# Fitting a minibinder to PilP

A phenylalanine followed by three prolines is the landmark of this site on PilP, a type IV pilus biogenesis protein from Xanthomonadaceae.

The target sequence: MPSRSVRLLPLLLACAWPVVAPAQDTADTGHVCASTVEPAQRLACYDRAFPPPPAVQQAATARAVDAFGLPRATTPMRNPQQSAEDADPTAIDARVSSVDHAGGRRTVTLDNGQRWSVEGGIAGPLVAGDVVTIRKGALGSHLLRTPGGVSLRARRVR

The starting 70-residue minibinder: MPDYSRRERREYREIRRRIRRARRRARSPALRRALRSFEALVRELMAMGLFYYPNIAHILEQLEERVAAS

Predicted starting complex, target first:
């Protein structure tokens, strides 16, 4: 018959857990990031603490499209999570809302609110509803490609 | 300083005004220090061409919520 006294384990030696457990219960609502000296690292710290929601990331893409074709007033601003191509696209697609004729030029209003002056007179038909691609050309120029495949010089006017 | 658009300069001024307002309302010295540090960060990012309003505004919104709860 086994003795019950043999089953007692008097050595409940809990391993001494180091006090370095990361249970920092201070109400540090981003204060830890305030002490990071390097600006890029401080921003990265805040991005980890307050991850950008999808809407913020989508706004970055929308900003890049909105700036497309404007005279570059700044170095392209970018979200650290955004690729270089997303920050400064080489081309955009848009639908034509209207086409106005004046002085041998067409002014194309796009459904994104942009307005472009298009050279070439009546070459390459364009009407409301057409989907066009506008891309960067040489020396800061832009080219609008019509649905018929005609490329026309274009300049952002608004 | 990099060349910024008129819109981008307005956004920067808005952020600066909101940070200063939050600093005045913060009741915690640690939170006031964090907001001063954040203001310095925003100025440095602006100078470096890295000021991106939607990201900065998101971070500031979180800090403003903490000020309101203080």
């Amino acid at each position: 018959m086994p003795s019950r006294s043999v089953r007692l384990l008097p050595l409940l030696l809990a391993c001494a857990w180091p006090v370095v457990a990361p249970a920092q219960d201070t109400a540090d609502t981003g204060h830890v990031c305030a002490s990071t000296v390097e600006p890029a690292q401080r921003l990265a710290c805040y991005d980890r603490a307050f991850p950008p929601p999808p809407a913020v990331q989508q706004a970055a893409t929308a900003r890049a499209v909105d700036a497309f074709g404007l005279p570059r007033a700044t170095t392209p601003m970018r979200n650290p999570q955004q690729s270089a191509e997303d920050a400064d696209p080489t081309a955009i697609d848009a639908r034509v809302s209207s086409v106005d004729h004046a002085g041998g030029r067409r002014t194309v209003t796009l459904d994104n609110g942009q307005r472009w002056s298009v050279e070439g007179g009546i070459a390459g038909p364009l009407v409301a509803g057409d989907v066009v691609t506008i891309r960067k050309g040489a020396l800061g120029s832009h080219l609008l490609r019509t649905p018929g495949g005609v490329s026309l010089r274009a300049r952002r006017v608004r | 300083m990099p060349d910024y658009s008129r819109r981008e300069r307005r956004e920067y001024r808005e952020i600066r005004r909101r940070i200063r307002r939050a600093r005045r309302r913060a009741r915690s010295p640690a939170l006031r220090r964090a907001l001063r540090s954040f203001e310095a960060l925003v100025r440095e990012l602006m100078a470096m061409g890295l000021f991106y309003y939607p990201n900065i505004a998101h971070i500031l919104e979180q800090l403003e919520e903490r000020v309101a709860a203080s």

All structures and binding effects here are computed, and none has been tested experimentally. Mutations are always in the binder, and target residues are identified as PilP's.

## The proline stretch and the neighboring helix

The first mutant has serine in place of Leu31, methionine in place of Ser37, valine in place of Leu41 and leucine in place of His58. Of the two designs, the starting one is by far the better predicted binder. There, His58 hydrogen-bonds to the backbone of PilP's Phe50 and Pro51, Ser37 bonds to that of PilP's Ala34, and Leu41 lies against PilP's Pro39, Arg42 and Tyr46. Losing those bonds may matter, but the mutant has no reliable pose to inspect.

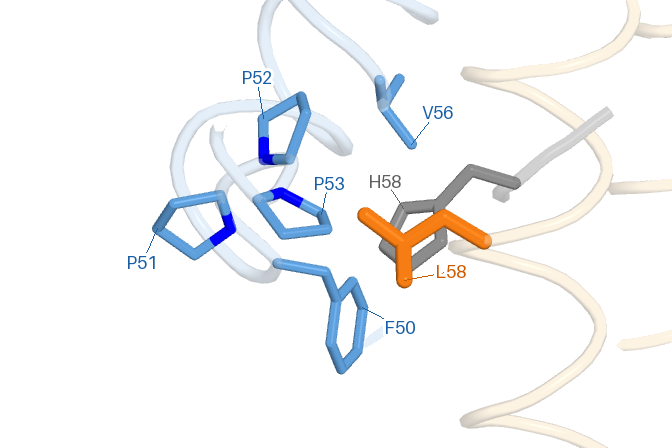
Leucine (orange) in place of His58 (gray), beside PilP's Phe50 to Pro53 and Val56 (blue). Dashes in these pictures mark polar contacts in a single prediction; the text follows the consensus of the predictions, so the two can differ.

Next come serine in place of Tyr52 and tryptophan in place of His58. Modeling places this mutant above the starting design, making it the running best. Tryptophan keeps both backbone hydrogen bonds and spreads over PilP's Pro52, Pro53 and Val56, plausibly because aromatic faces suit proline rings. Ser52 gives up the tyrosine's bonds to PilP's backbone and, with Asn55 and Ile56, meets PilP's Met77. Either mutation could supply the gain.

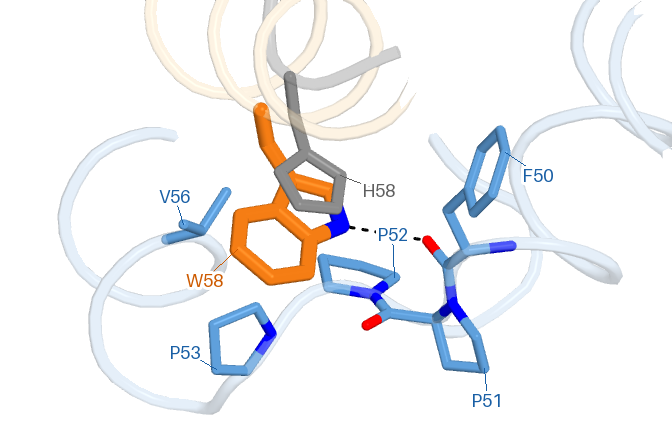
Tryptophan in place of His58, beside PilP's Phe50 to Pro53 and Val56.

When tyrosine in place of Glu8, tyrosine in place of Leu31, threonine in place of Leu41 and valine in place of Ser52 are modeled, the complex is about as stable as before. The pose shifts, and Glu8's salt bridge to PilP's Arg72 goes. Thr41 trades packing against PilP's Pro39 and Tyr46 for a hydrogen bond to its Arg42. Ties like this are not carried forward.

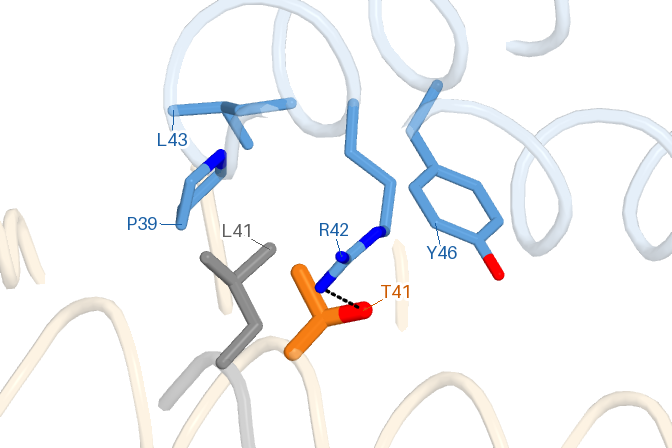
Threonine in place of Leu41, with PilP's Pro39, Arg42, Leu43 and Tyr46.

With serine in place of Tyr4, leucine in place of Glu8, isoleucine in place of Leu31 and aspartate in place of Ala34, predicted recognition is intact. Leu8 exchanges the salt bridge for contact with PilP's Met77, while Asp34 bonds to the backbone of PilP's His31. Position 31 has no lasting contact either way.

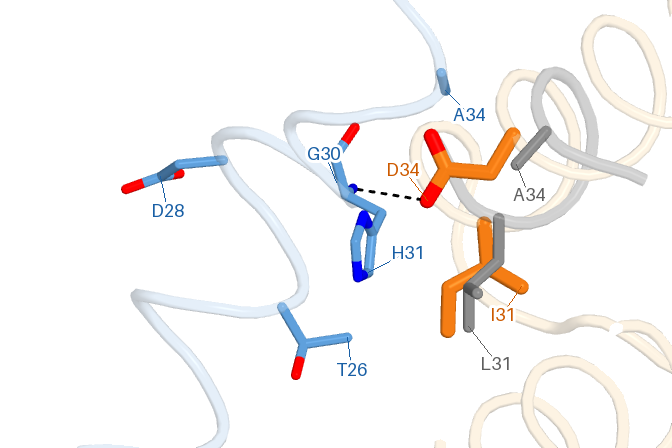
Aspartate in place of Ala34 and isoleucine in place of Leu31, with PilP's Gly30, His31 and Ala34.

## Around the aromatic patch

Once glutamine is in place of Glu11, serine in place of Leu45, asparagine in place of Gly49 and aspartate in place of Ile59, expected affinity is far lower. No trustworthy pose emerges. Ile59 normally rests on PilP's Tyr46, so burying a carboxylate there is my suspect, though the other mutations cannot be excluded.

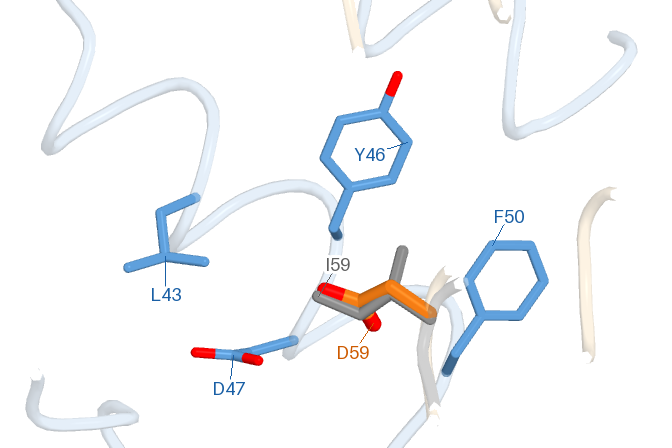
Aspartate in place of Ile59, laid onto the earlier design's pose, with PilP's Leu43, Tyr46, Asp47 and Phe50.

The mutant with tryptophan in place of Arg7 and leucine in place of Trp58 is predicted to bind far less avidly than the running best. Its placement is again uncertain. Arg7 had been near the like charge of PilP's Arg63. Both Leu58 mutants fare badly, suggesting that this position needs a ring or a hydrogen-bond donor, although neither isolates the change.

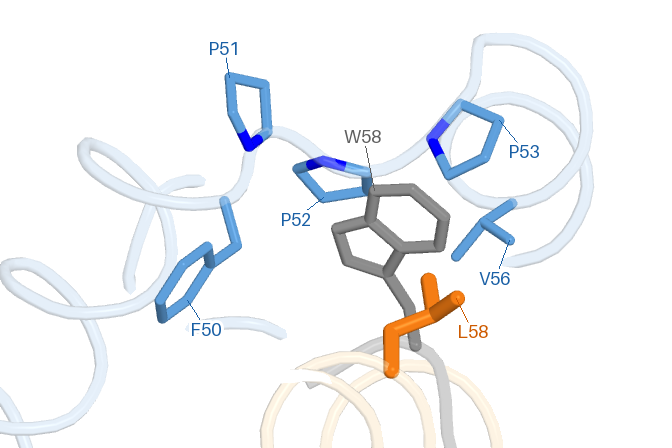
Leucine in place of Trp58, beside PilP's Phe50 to Pro53 and Val56.

Between the running best and a mutant with methionine in place of Leu45 and glutamine in place of Arg66, neither is the better predicted binder. Met45 gains packing against PilP's Leu43 and Met77, while Gln66 only grazes PilP's Phe50, where arginine had rested. The effects may cancel.

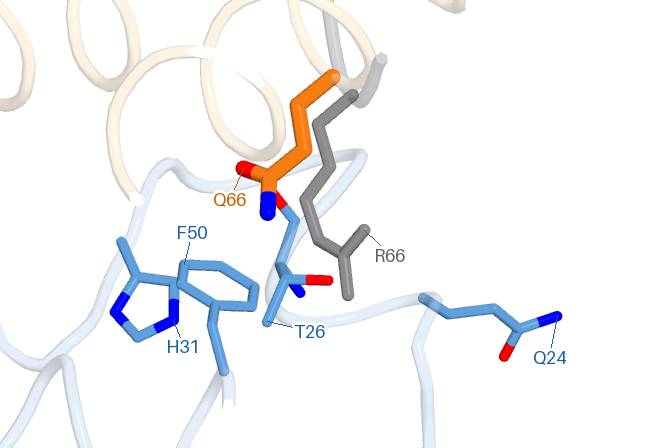
Glutamine in place of Arg66, with PilP's Thr26, His31 and Phe50.

Modeling puts tryptophan in place of Tyr4, aspartate in place of Glu44, threonine in place of Ser52 and leucine in place of Ile56, taken together, level with the running best. Positions 52, 55 and 56 release PilP's Met77, but Trp4 picks it up, perhaps compensating. Thr52 moves to PilP's Ala60, and Asp44 stays on its Pro39.

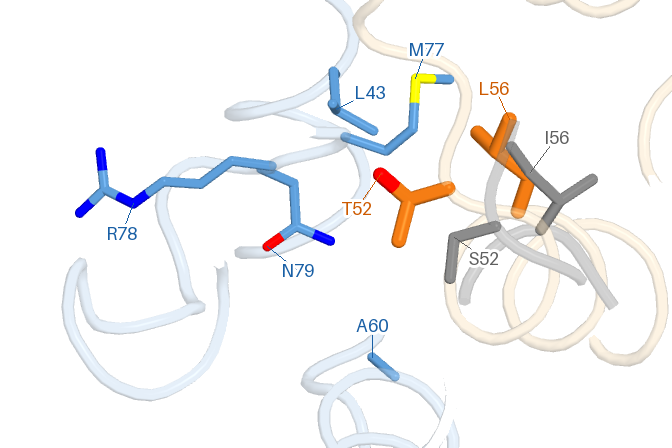
Threonine in place of Ser52 and leucine in place of Ile56, with PilP's Leu43, Ala60 and Met77.

With methionine in place of Glu44 and threonine in place of Leu63, the modeled complex is essentially as stable. Met44 touches PilP's Pro39 as glutamate does, so charge seems unnecessary there. Thr63 nearly loses PilP's Phe50, while Ile59 gains contact with that ring.

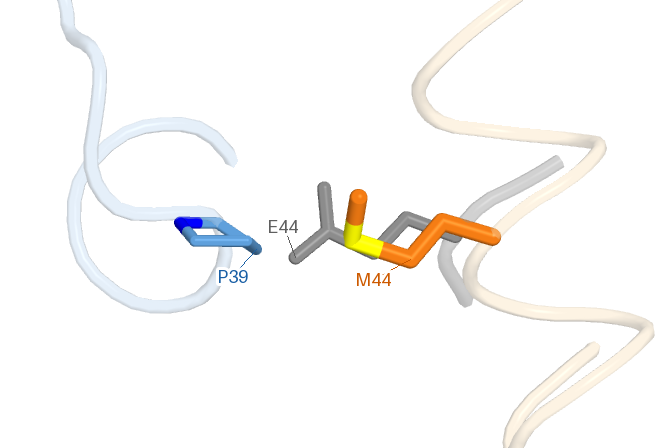
Methionine in place of Glu44, beside PilP's Pro39.

In the mutant with glutamine in place of Ser37 and tyrosine in place of Trp58, computed recognition is preserved. Both positions lose their hydrogen bonds, yet Tyr58 covers PilP's Phe50, Pro52, Pro53 and Val56. I infer that aromatic packing matters more here than the bonds.

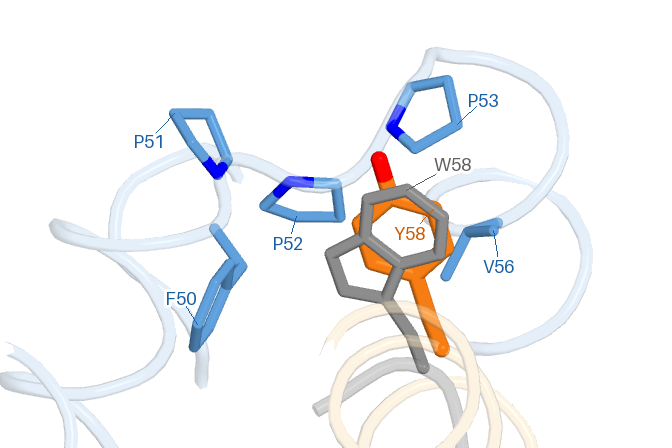
Tyrosine in place of Trp58, beside PilP's Phe50 to Pro53 and Val56.

## PilP's Arg63, the loop beyond and the Pro39 helix

With tryptophan in place of Glu11 and valine in place of Ser52, predicted affinity is lower. Glu11's salt bridge to PilP's Arg63 disappears, and the indole hardly reaches that residue. Positions 52, 55 and 56 also leave PilP's Met77. Val52 was tolerated earlier, which points tentatively to the bulky Trp11.

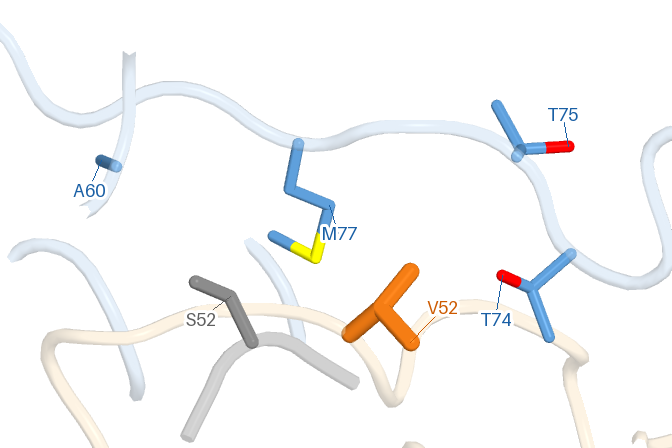
Valine in place of Ser52, with PilP's Ala60, Thr74, Thr75 and Met77.

The mutant with phenylalanine in place of Leu50 and tyrosine in place of Leu63 is expected to bind much as the running best does. Each ring keeps the leucine's contact and adds another, with PilP's Thr74 and Tyr46 respectively. Asn55 and Ile56 lose PilP's Met77, possibly offsetting this.

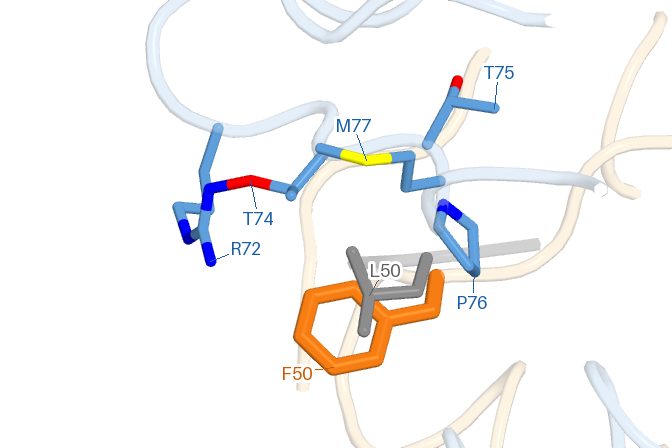
Phenylalanine in place of Leu50, with PilP's Arg72 and Thr74 to Met77.

Take glutamine in place of Glu11, isoleucine in place of Leu31, methionine in place of Glu44 and phenylalanine in place of Met48: the prediction favors neither this mutant nor the running best. Position 48 loses its backbone bond to PilP's Thr74, while Phe51 gains one to PilP's Arg63. Gln11 gives up the salt bridge, so that loss alone probably does not explain the Trp11 mutant.

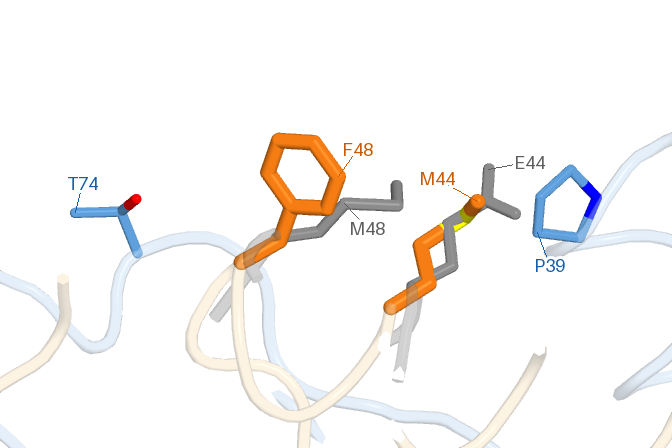
Methionine in place of Glu44 and phenylalanine in place of Met48, with PilP's Pro39 and Thr74.

Now arginines stand in place of Asp3, Ala30 and Leu50, and phenylalanine in place of Leu41. Modeling ranks this mutant above the running best, and all four mutations are carried forward. Phe41 keeps the leucine's contacts and reaches PilP's Leu43, apparently filling that surface more fully. Arg50 hydrogen-bonds to the backbone of PilP's Thr75. Main-chain bonds also join Arg3, Gly49 and Arg50 to PilP's Arg72, Thr75 and Met77, respectively, whereas Arg30 merely brushes PilP's His31. Fuller packing and loop pairing are both plausible causes, and they cannot be separated.

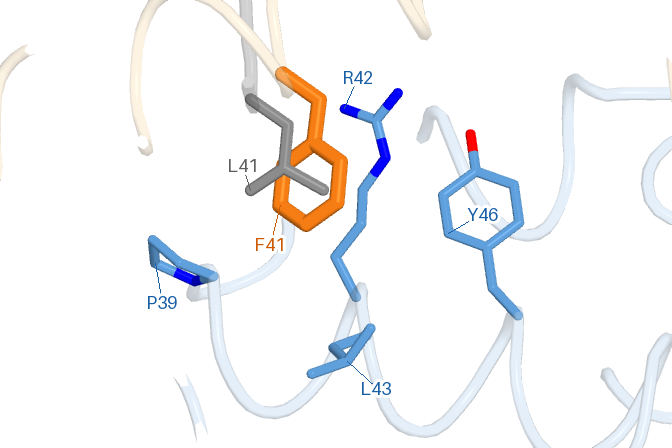
Phenylalanine in place of Leu41, with PilP's Pro39, Arg42, Leu43 and Tyr46.

## The rim and the aromatic contacts

When tyrosine in place of Arg7 and asparagine in place of Ala34 are modeled, the complex is destabilized. Despite their like charges, Arg7 lies against PilP's Arg63, which Tyr7 scarcely touches. Ala34 fits against PilP's Gly30, whereas Asn34 makes only glancing contacts. Either loss could contribute, but the earlier tolerance of Asp34 argues against simple crowding.

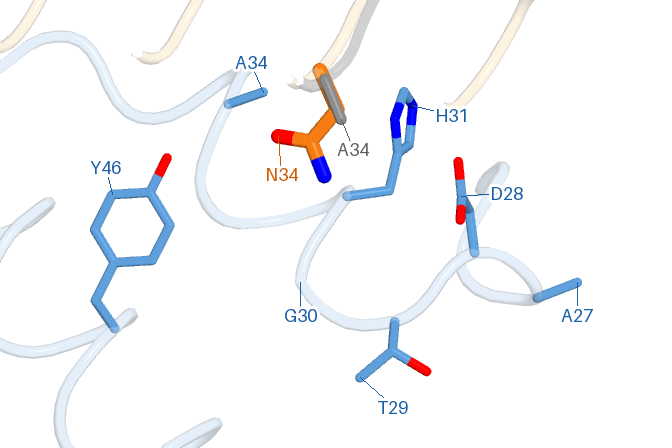
Asparagine in place of Ala34, with PilP's Ala27 to His31, Ala34 and Tyr46.

With leucine in place of Phe38 and tyrosine in place of Trp58, predicted recognition is about the same. Leu38 still meets PilP's Tyr46. Tyr58 again covers the proline stretch, bonding to the backbone of PilP's Pro51 instead of its Phe50.

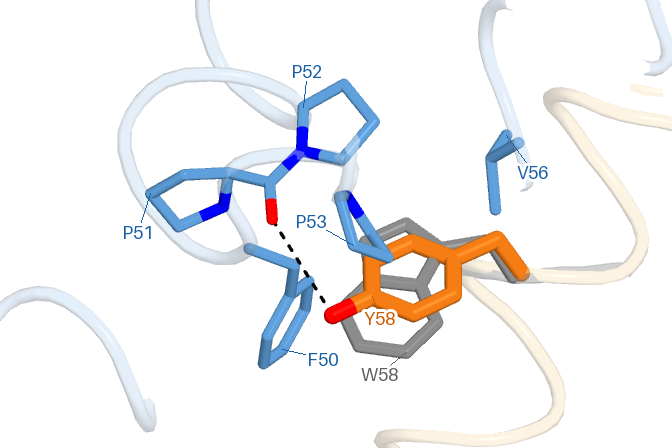
Tyrosine in place of Trp58, with PilP's Phe50 to Pro53 and Val56.

## The whole interface

The best design overall carries Arg3, Arg30, Phe41, Arg50, Ser52 and Trp58. It is predicted to bind far better than the start, with a confidently modeled interface.

Its sequence: MPRYSRRERREYREIRRRIRRARRRARSPRLRRALRSFEAFVRELMAMGRFSYPNIAWILEQLEERVAAS

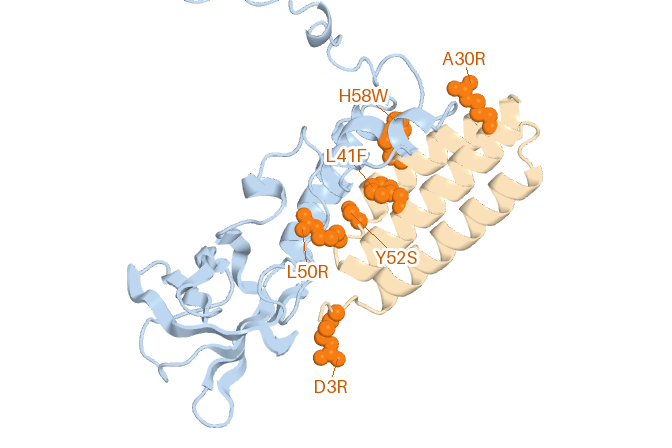
The final complex, with PilP pale blue, the binder pale orange and side chains that differ from the start as orange spheres.

The predictions favor an aromatic ring at binder position 58, tryptophan or tyrosine, over PilP's proline stretch. They favor hydrophobic side chains at 38, 41 and 59 around PilP's Tyr46, with phenylalanine at 41 in the best combination, though threonine is tolerated there. Along PilP's loop from Arg72 to Met77, the preferred design pairs backbones through Arg3, Gly49 and Arg50, with a small residue at 52. Positions 44 and 63 accept varied side chains.

The models argue most strongly against leucine at 58 and, less certainly, aspartate at 59, tryptophan at 11 and aromatics at 7. Every mutation came with others, so each of these preferences remains an inference.